# Reading a minibinder's interface with a bacterial repressor

The starting design is a 65-residue helical minibinder that rests its second and third helices against a bacterial transcriptional repressor.

Target sequence: MERSTRQRRAIREAFLEADRPLSPQEVLELAKKRVPSLGLATVYRTLKGLVEEGFLTPVALPGEPPRYERAGRGHHHHFLCRHCGRVYELFGCDLLESALPPGFQAEGHEVTVYGRCPECYSQAG

Starting binder: PLEKLIELLEKALESPYPQYVHDVMMFVADNFDPDSPETKALVARLQEIRAAKKARLEAERRANQ

Here is the predicted structure of the unmutated complex.
């Protein structure tokens, strides 16, 4: 198996295993378990390719470096832990529409929730 | 490609935000050999810069609470 194919597969596996948006550094840490020689520049190049082929979608986070998540996950929002920098996908009921004034019609929205993840919350306490 | 790299570096260095370091990382990955010693050294330096900006912003956030 060619080196680039092994590297690309390891990176794809990282997203399948983590099941959440990942930073390039997080991708590197996870994928190095399968390909120890993997470098960060290769991760960045591979992420670009995986976005271009439709496997990944970049996640824009105001004031933060982008993350990457698998494409095709349906409508969802994001949670950013400000202590560790991990990002999580939030699925479920969207209360924004119930808060609209009568007669207003929403055409879209973006939600990012900020806080502490369970790991960081337990360590802070 | 070198002129563009310098432009992106200047923007990333001037900003307090780490997102522009990400843009430099993407440009480097797209335009340079990822296995060369020069690329590895540049990426390592960029990671240091990004970490410093993140730490500065976190400290500022705490100071403003």
């Amino acid at each position: 198996m060619e080196r680039s194919t092994r590297q690309r597969r390891a990176i794809r596996e990282a997203f399948l295993e983590a099941d959440r948006p990942l930073s390039p550094q997080e991708v590197l840490e996870l994928a190095k378990k399968r390909v120890p020689s993997l470098g960060l520049a290769t991760v960045y190049r591979t992420l670009k390719g995986l976005v271009e082929e439709g496997f990944l979608t970049p996640v824009a986070l105001p004031g933060e470096p982008p993350r990457y998540e698998r494409a095709g996950r349906g409508h969802h929002h994001h949670f950013l832990c400000r202590h560790c920098g991990r990002v999580y996908e939030l699925f479920g009921c969207d209360l924004l529409e119930s808060a609209l004034p009568p007669g207003f019609q929403a055409e879209g929205h973006e939600v990012t929730v900020y806080g502490r993840c369970p790991e960081c919350y337990s360590q802070a306490g | 490609p070198l002129e563009k790299l310098i432009e992106l570096l200047e923007k990333a260095l001037e900003s307090p935000y780490p997102q522009y370091v990400h843009d430099v990382m993407m440009f480097v990955a797209d335009n340079f050999d990822p296995d060369s010693p020069e690329t590895k050294a540049l990426v390592a330096r960029l990671q240091e810069i990004r970490a410093a900006k993140k730490a500065r912003l976190e400290a500022e956030r705490r100071a403003n609470q």

On binder helix 2, H22, M25, M26 and A29 surround target Y44, while P18 meets target P65. Binder D30 and D35 form salt bridges with target K48 and R3, and helix 3 covers target L40.

All structures and binding changes here are computed, not measured. Each mutant is built from and compared with the incumbent, the best design so far. Substitutions always refer to the binder.

## The two helices and their connecting loop

What follows from F to Y at position 32, V to N at 43 and E to M at 58?

Predicted binding is reduced, and the mutant cannot be placed reliably. V43 lay against target L40, a nonpolar neighbour that may suit asparagine poorly.

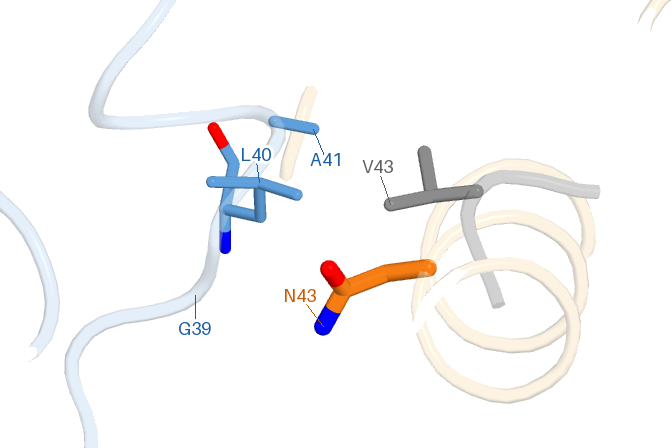
V to N at position 43 near target G39, L40 and A41, with the old side chain gray, the new one orange and target residues blue. Only one of the repeated predictions is pictured each time, with dashes for its possible hydrogen bonds; only those that persist from model to model count as bonds in the text.

How do H to W at position 22 and R to Y at 50 fare?

The predicted effect is negative, with the binding geometry uncertain. H22 hydrogen-bonded to target Y68, and R50 to target Y44. Bulkier rings may not reproduce those bonds.

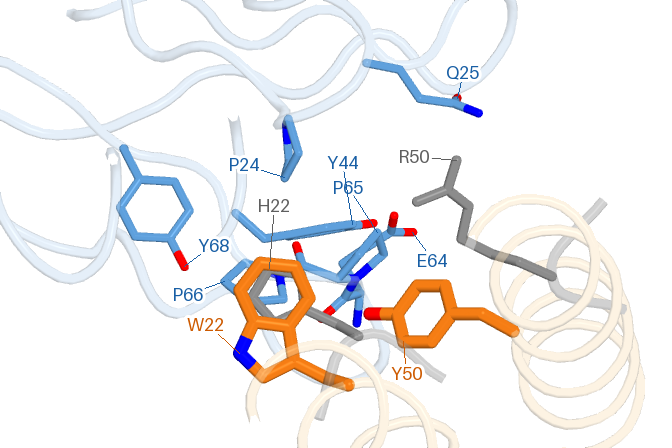
H to W at position 22 and R to Y at 50, around target Y44, P66 and Y68.

What about P to K at position 18 with D to Q at 35?

This is expected to be a weaker binder, and no dependable complex emerges. P18 touched target P65, and neutral glutamine cannot replace D35's salt bridge to target R3.

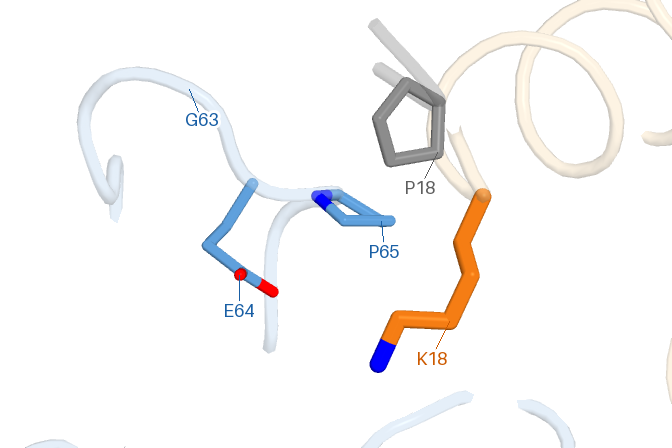
P to K at position 18 beside target G63, E64 and P65.

What comes of P to N at position 34 with R to Q at 50?

There is a large predicted gain, and this mutant becomes the incumbent. N34 keeps proline's contact with target A41 but not with R45. Q50 trades the hydrogen bond to target Y44 for contact with P65. These contacts do not explain so large a gain, though removing arginine might ease the approach to a basic surface.

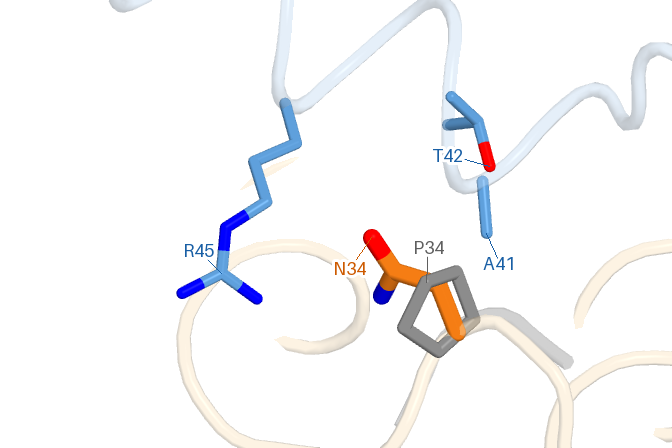
P to N at position 34 near target A41, T42 and R45.

## Around the target's proline loop and Y44

How does the incumbent respond to P to R at position 18, M to Y at 26 and K to F at 54?

The set is predicted to be highly damaging and leaves the placement unresolved. Flexible M26 fitted against target Y44 and K48, where a rigid ring may be awkward.

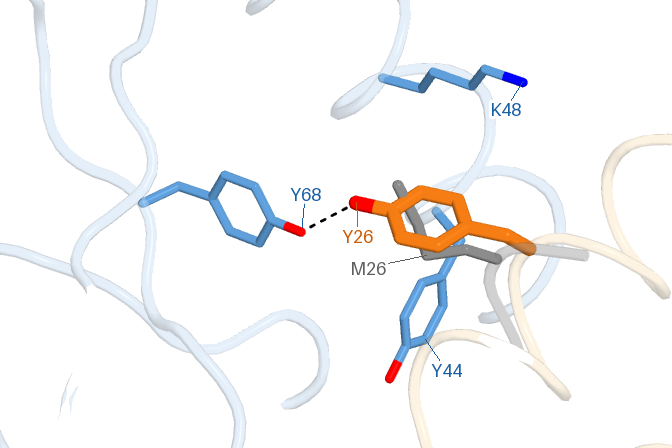
M to Y at position 26 among target Y44, K48 and Y68.

What happens with P to G at position 18, D to G at 35 and R to N at 61?

Predicted binding is sharply reduced. G18 only grazes target G63 and P65, and G35 loses the salt bridge to target R3. N61 still touches target R82 without arginine's like charge, but any relief seems outweighed.

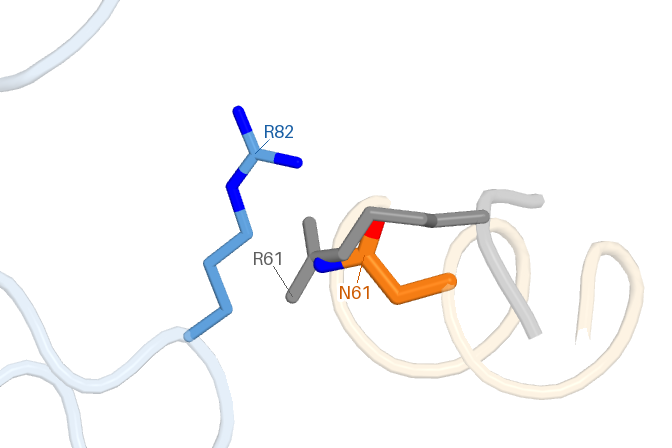
R to N at position 61 beside target R82.

What is the effect of Q to Y at position 19 with H to D at 22?

A large loss is predicted, with no trustworthy arrangement. Q19 was peripheral, whereas H22 nestled among target Y44, P66 and Y68. Aspartate offers no ring to those neighbours, making it the likelier cause.

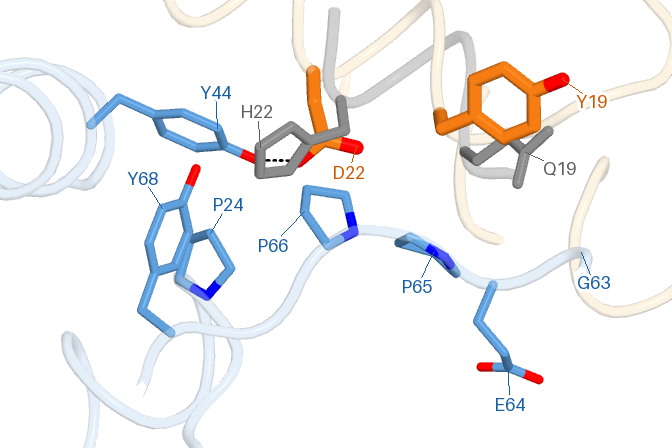
H to D at position 22 and Q to Y at 19, near target Y44, P65, P66 and Y68.

How do Y to F at position 17, Q to Y at 19, F to R at 32 and R to Y at 61 perform?

The predicted effect is strongly negative, and the docking is uncertain. The first three positions only brushed the target and R61 lay against target R82, so the old contacts offer little explanation.

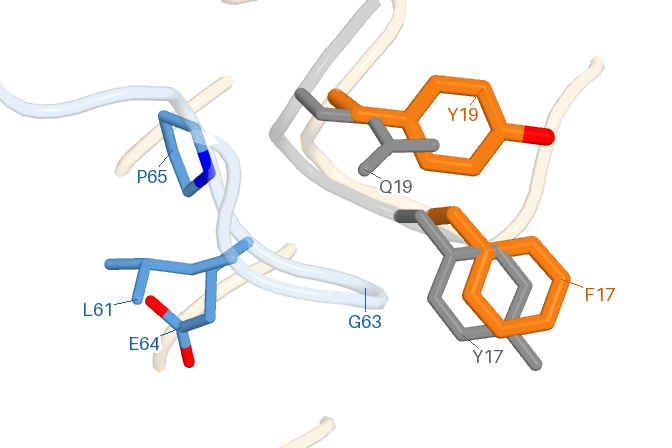
Q to Y at position 19 and Y to F at 17 near target G63, E64 and P65, with the mutant laid onto the earlier pose.

## The basic patch and the nonpolar flanks

What results from D to Y at position 30, N to Q at 34 and D to W at 35?

The mutant is expected to be a much weaker binder and has no convincing placement. It removes the acids that paired with target K48 and R3, plausibly sacrificing charge complementarity.

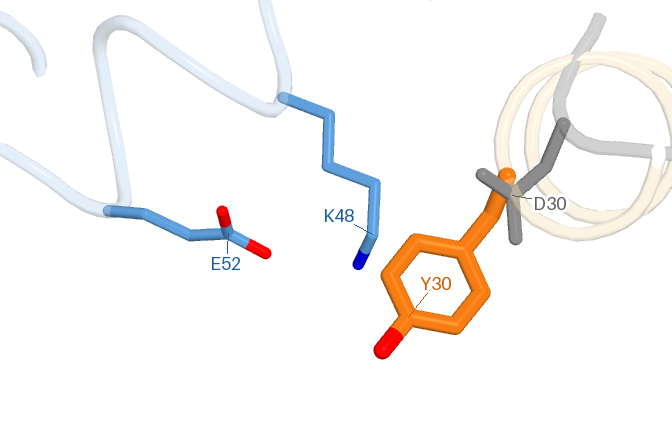
D to Y at position 30 near target K48 and E52.

What do E to R at position 10, P to F at 18 and Q to L at 47 bring?

Predicted binding is improved, making this the incumbent. F18 spreads across target G63, E64 and P65, where proline reached only P65. L47 touches target Q25 as well as L40, while R10 makes no lasting contact. Binder K54 also gains a salt bridge to target E64 and no longer sits near target R67. Broader nonpolar coverage probably helps, though no substitution is isolated.

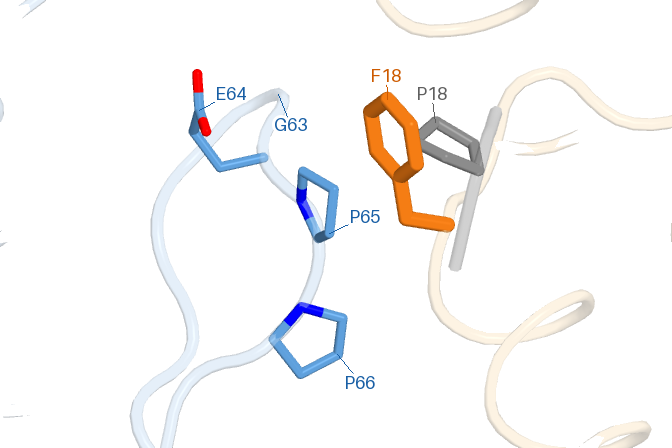
P to F at position 18 beside target G63, E64, P65 and P66, with the old binder laid onto the new pose.

How does N to Q at position 34 combine with L to W at 57?

The pair is predicted to be very damaging. In this incumbent, N34 touches target A41 and hydrogen-bonds to R45. The longer glutamine bonds to target T42 instead, suggesting that reach matters. W57 simply retains leucine's contact with target G63.

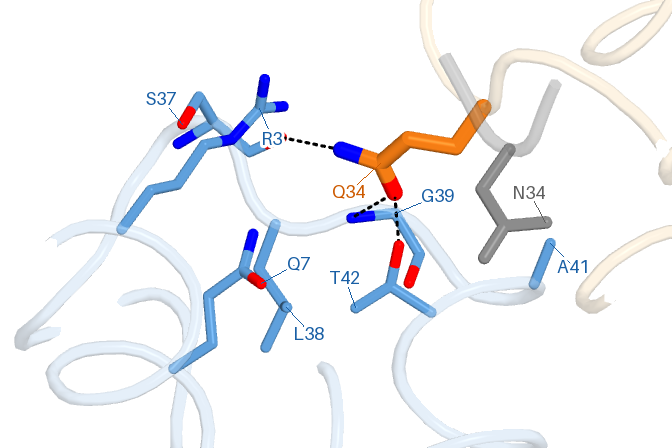
N to Q at position 34 near target R3, A41 and T42.

What about D to Y at position 30 with N to I at 34?

Predicted binding falls steeply. Y30 leans on target R45 and K48, and I34 on target A41, T42 and R45, but their predecessors' salt bridge and hydrogen bond disappear. Extra surface contact seems a poor exchange for polar pairing here.

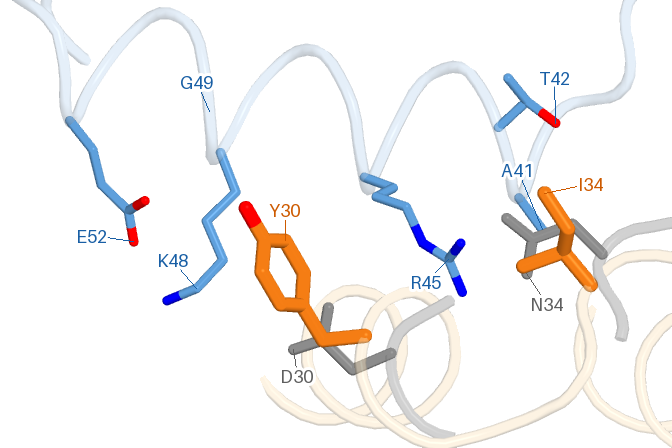
N to I at position 34 and D to Y at 30, near target A41, T42, R45 and K48.

How do D to F at position 30, L to F at 47 and L to Q at 57 fare?

A loss is predicted. F30 touches target R45 and K48 but forfeits the salt bridge. F47 keeps leucine's partners, and Q57 bonds to the backbone of target G63. Binder V43 loses target L40 and N34 loses its bond to target R45, so the cost may be spread out.

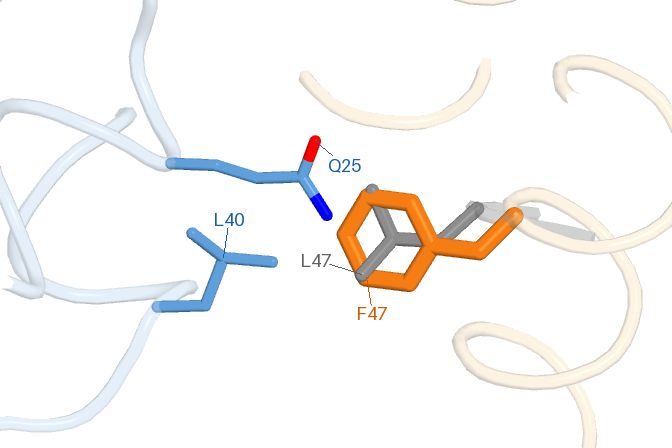
L to F at position 47 beside target Q25 and L40.

## Helix 2 and the loop that follows it

What follows from H to I at position 22 with Q to M at 50?

The predicted effect is strongly negative. I22 keeps target Y44 but loses P66 and the hydrogen bond to Y68, and M50 leaves target P65. The salt bridge to target K48 also goes, suggesting a wider disturbance.

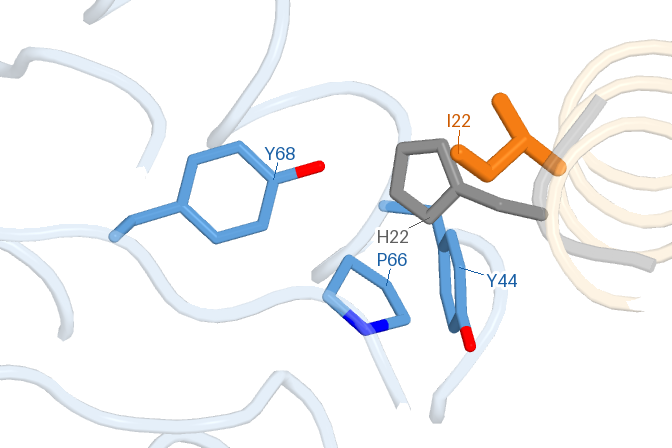
H to I at position 22 among target Y44, P66 and Y68.

What happens with M to Y at position 26 and N to A at 34?

A much weaker binder is expected, and its position on the target is unclear. Alanine cannot make N34's side-chain bond to target R45, and tyrosine may crowd target Y44 and K48.

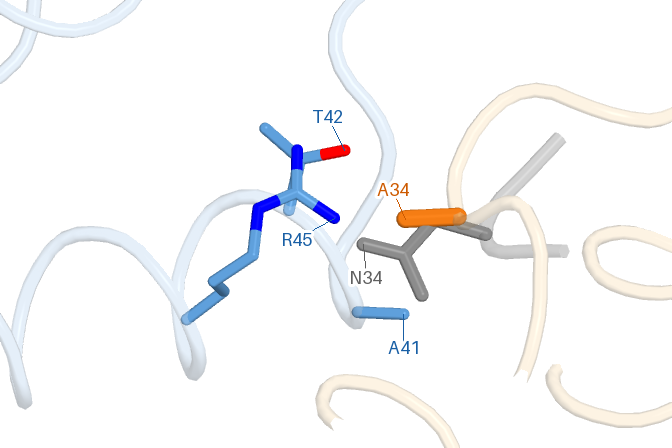
N to A at position 34 near target A41, T42 and R45.

What comes of A to L at position 12, D to E at 30, F to Y at 32 and K to I at 53?

The combination is predicted to be advantageous and becomes the incumbent. E30 preserves the salt bridge to target K48 and also lies along that side chain, perhaps thanks to its extra carbon. Binder Q50 gains a hydrogen bond to target Q25. L12, Y32 and I53 make no persistent target contact but could contribute indirectly.

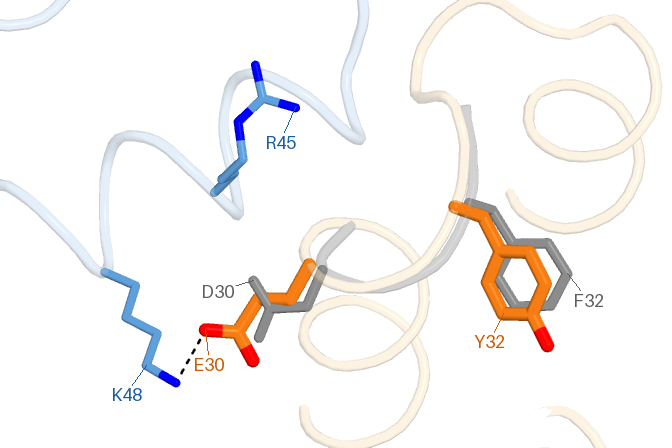
D to E at position 30 and F to Y at 32, near target R45 and K48.

How do K to Q at position 11, F to Y at 18, N to P at 34 and D to E at 35 perform?

Predicted binding is reduced. Q11 stays clear of the target, and Y18 keeps phenylalanine's contacts. P34 loses target A41 and the hydrogen bond to R45, while E35 misses target R3 despite its charge. The loop substitutions therefore look more responsible.

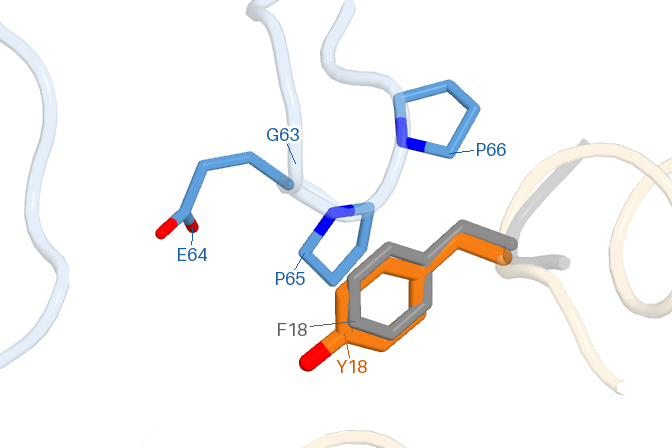
F to Y at position 18 beside target G63, E64, P65 and P66.

What about F to Y at position 18, H to D at 22 and D to E at 35?

A large loss is predicted, without a reliable bound structure. The previous mutant also carried Y18 and E35 and suffered less, which casts suspicion on losing H22's ring and its bond to target Y68.

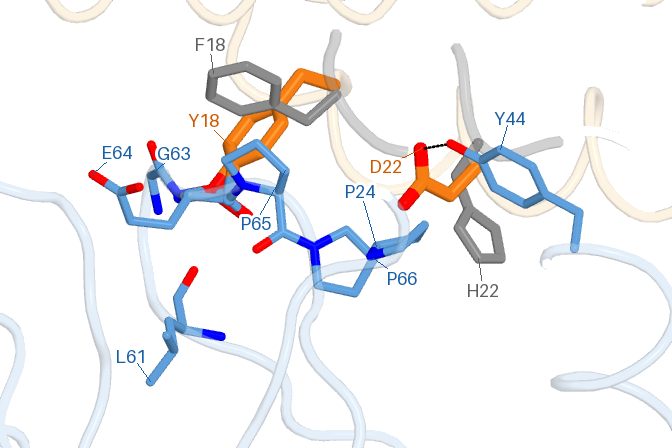
H to D at position 22 and F to Y at 18, near target Y44, E64, P65 and P66.

What results from F to E at position 18, H to D at 22, M to F at 26 and D to E at 33?

These are predicted to be highly damaging. E18 puts negative charge beside target E64. D22 bonds to target Y44 but abandons P66 and Y68, F26 loses target K48, and E33 stays off the interface. Repulsion and thinner packing probably both contribute.

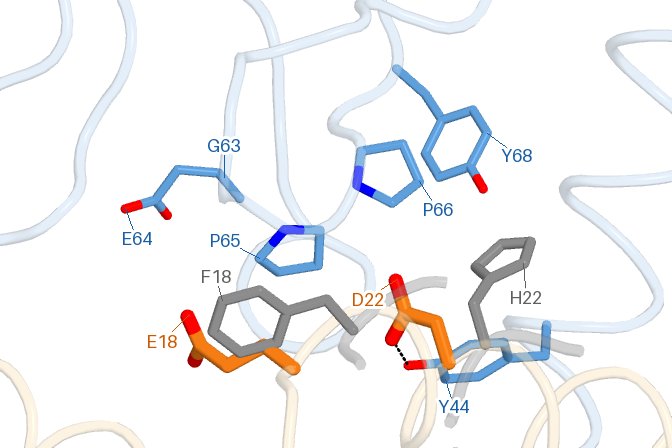
F to E at position 18 and H to D at 22, near target Y44, E64, P65 and Y68.

## What the target asks of a binder

The overall best design carries R10, L12, F18, E30, Y32, N34, L47, Q50 and I53. Its modelled interface is confident, and its predicted binding is greatly improved over the start.

Final binder: PLEKLIELLRKLLESPYFQYVHDVMMFVAENYDNDSPETKALVARLLEIQAAIKARLEAERRANQ

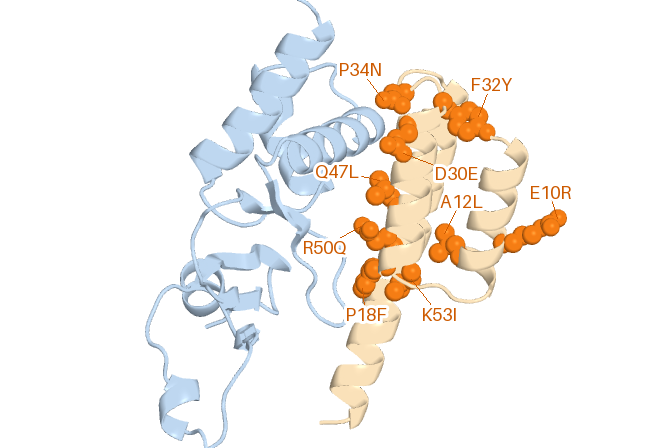
The final complex, with the target pale blue, the binder pale orange and side chains that differ from the start as orange spheres.

Because substitutions came in groups, individual preferences remain inferences. The predictions favor a centre built around target Y44, with binder H22 bonding to target Y68 and M25, M26 and A29 supplying close packing. On the flanks, they favor F18 over the target's G63 to P65 loop, V43 and L47 against target L40, and neutral Q50 between target Q25 and P65.

The basic patch appears to need polar partners of suitable length: an acid at binder position 30 for target K48, asparagine at 34 for target R45, and aspartate at 35 for target R3. The predictions argue against replacing H22 or D35, placing aromatic rings at 26 or 30, and putting glycine or a charged side chain at 18.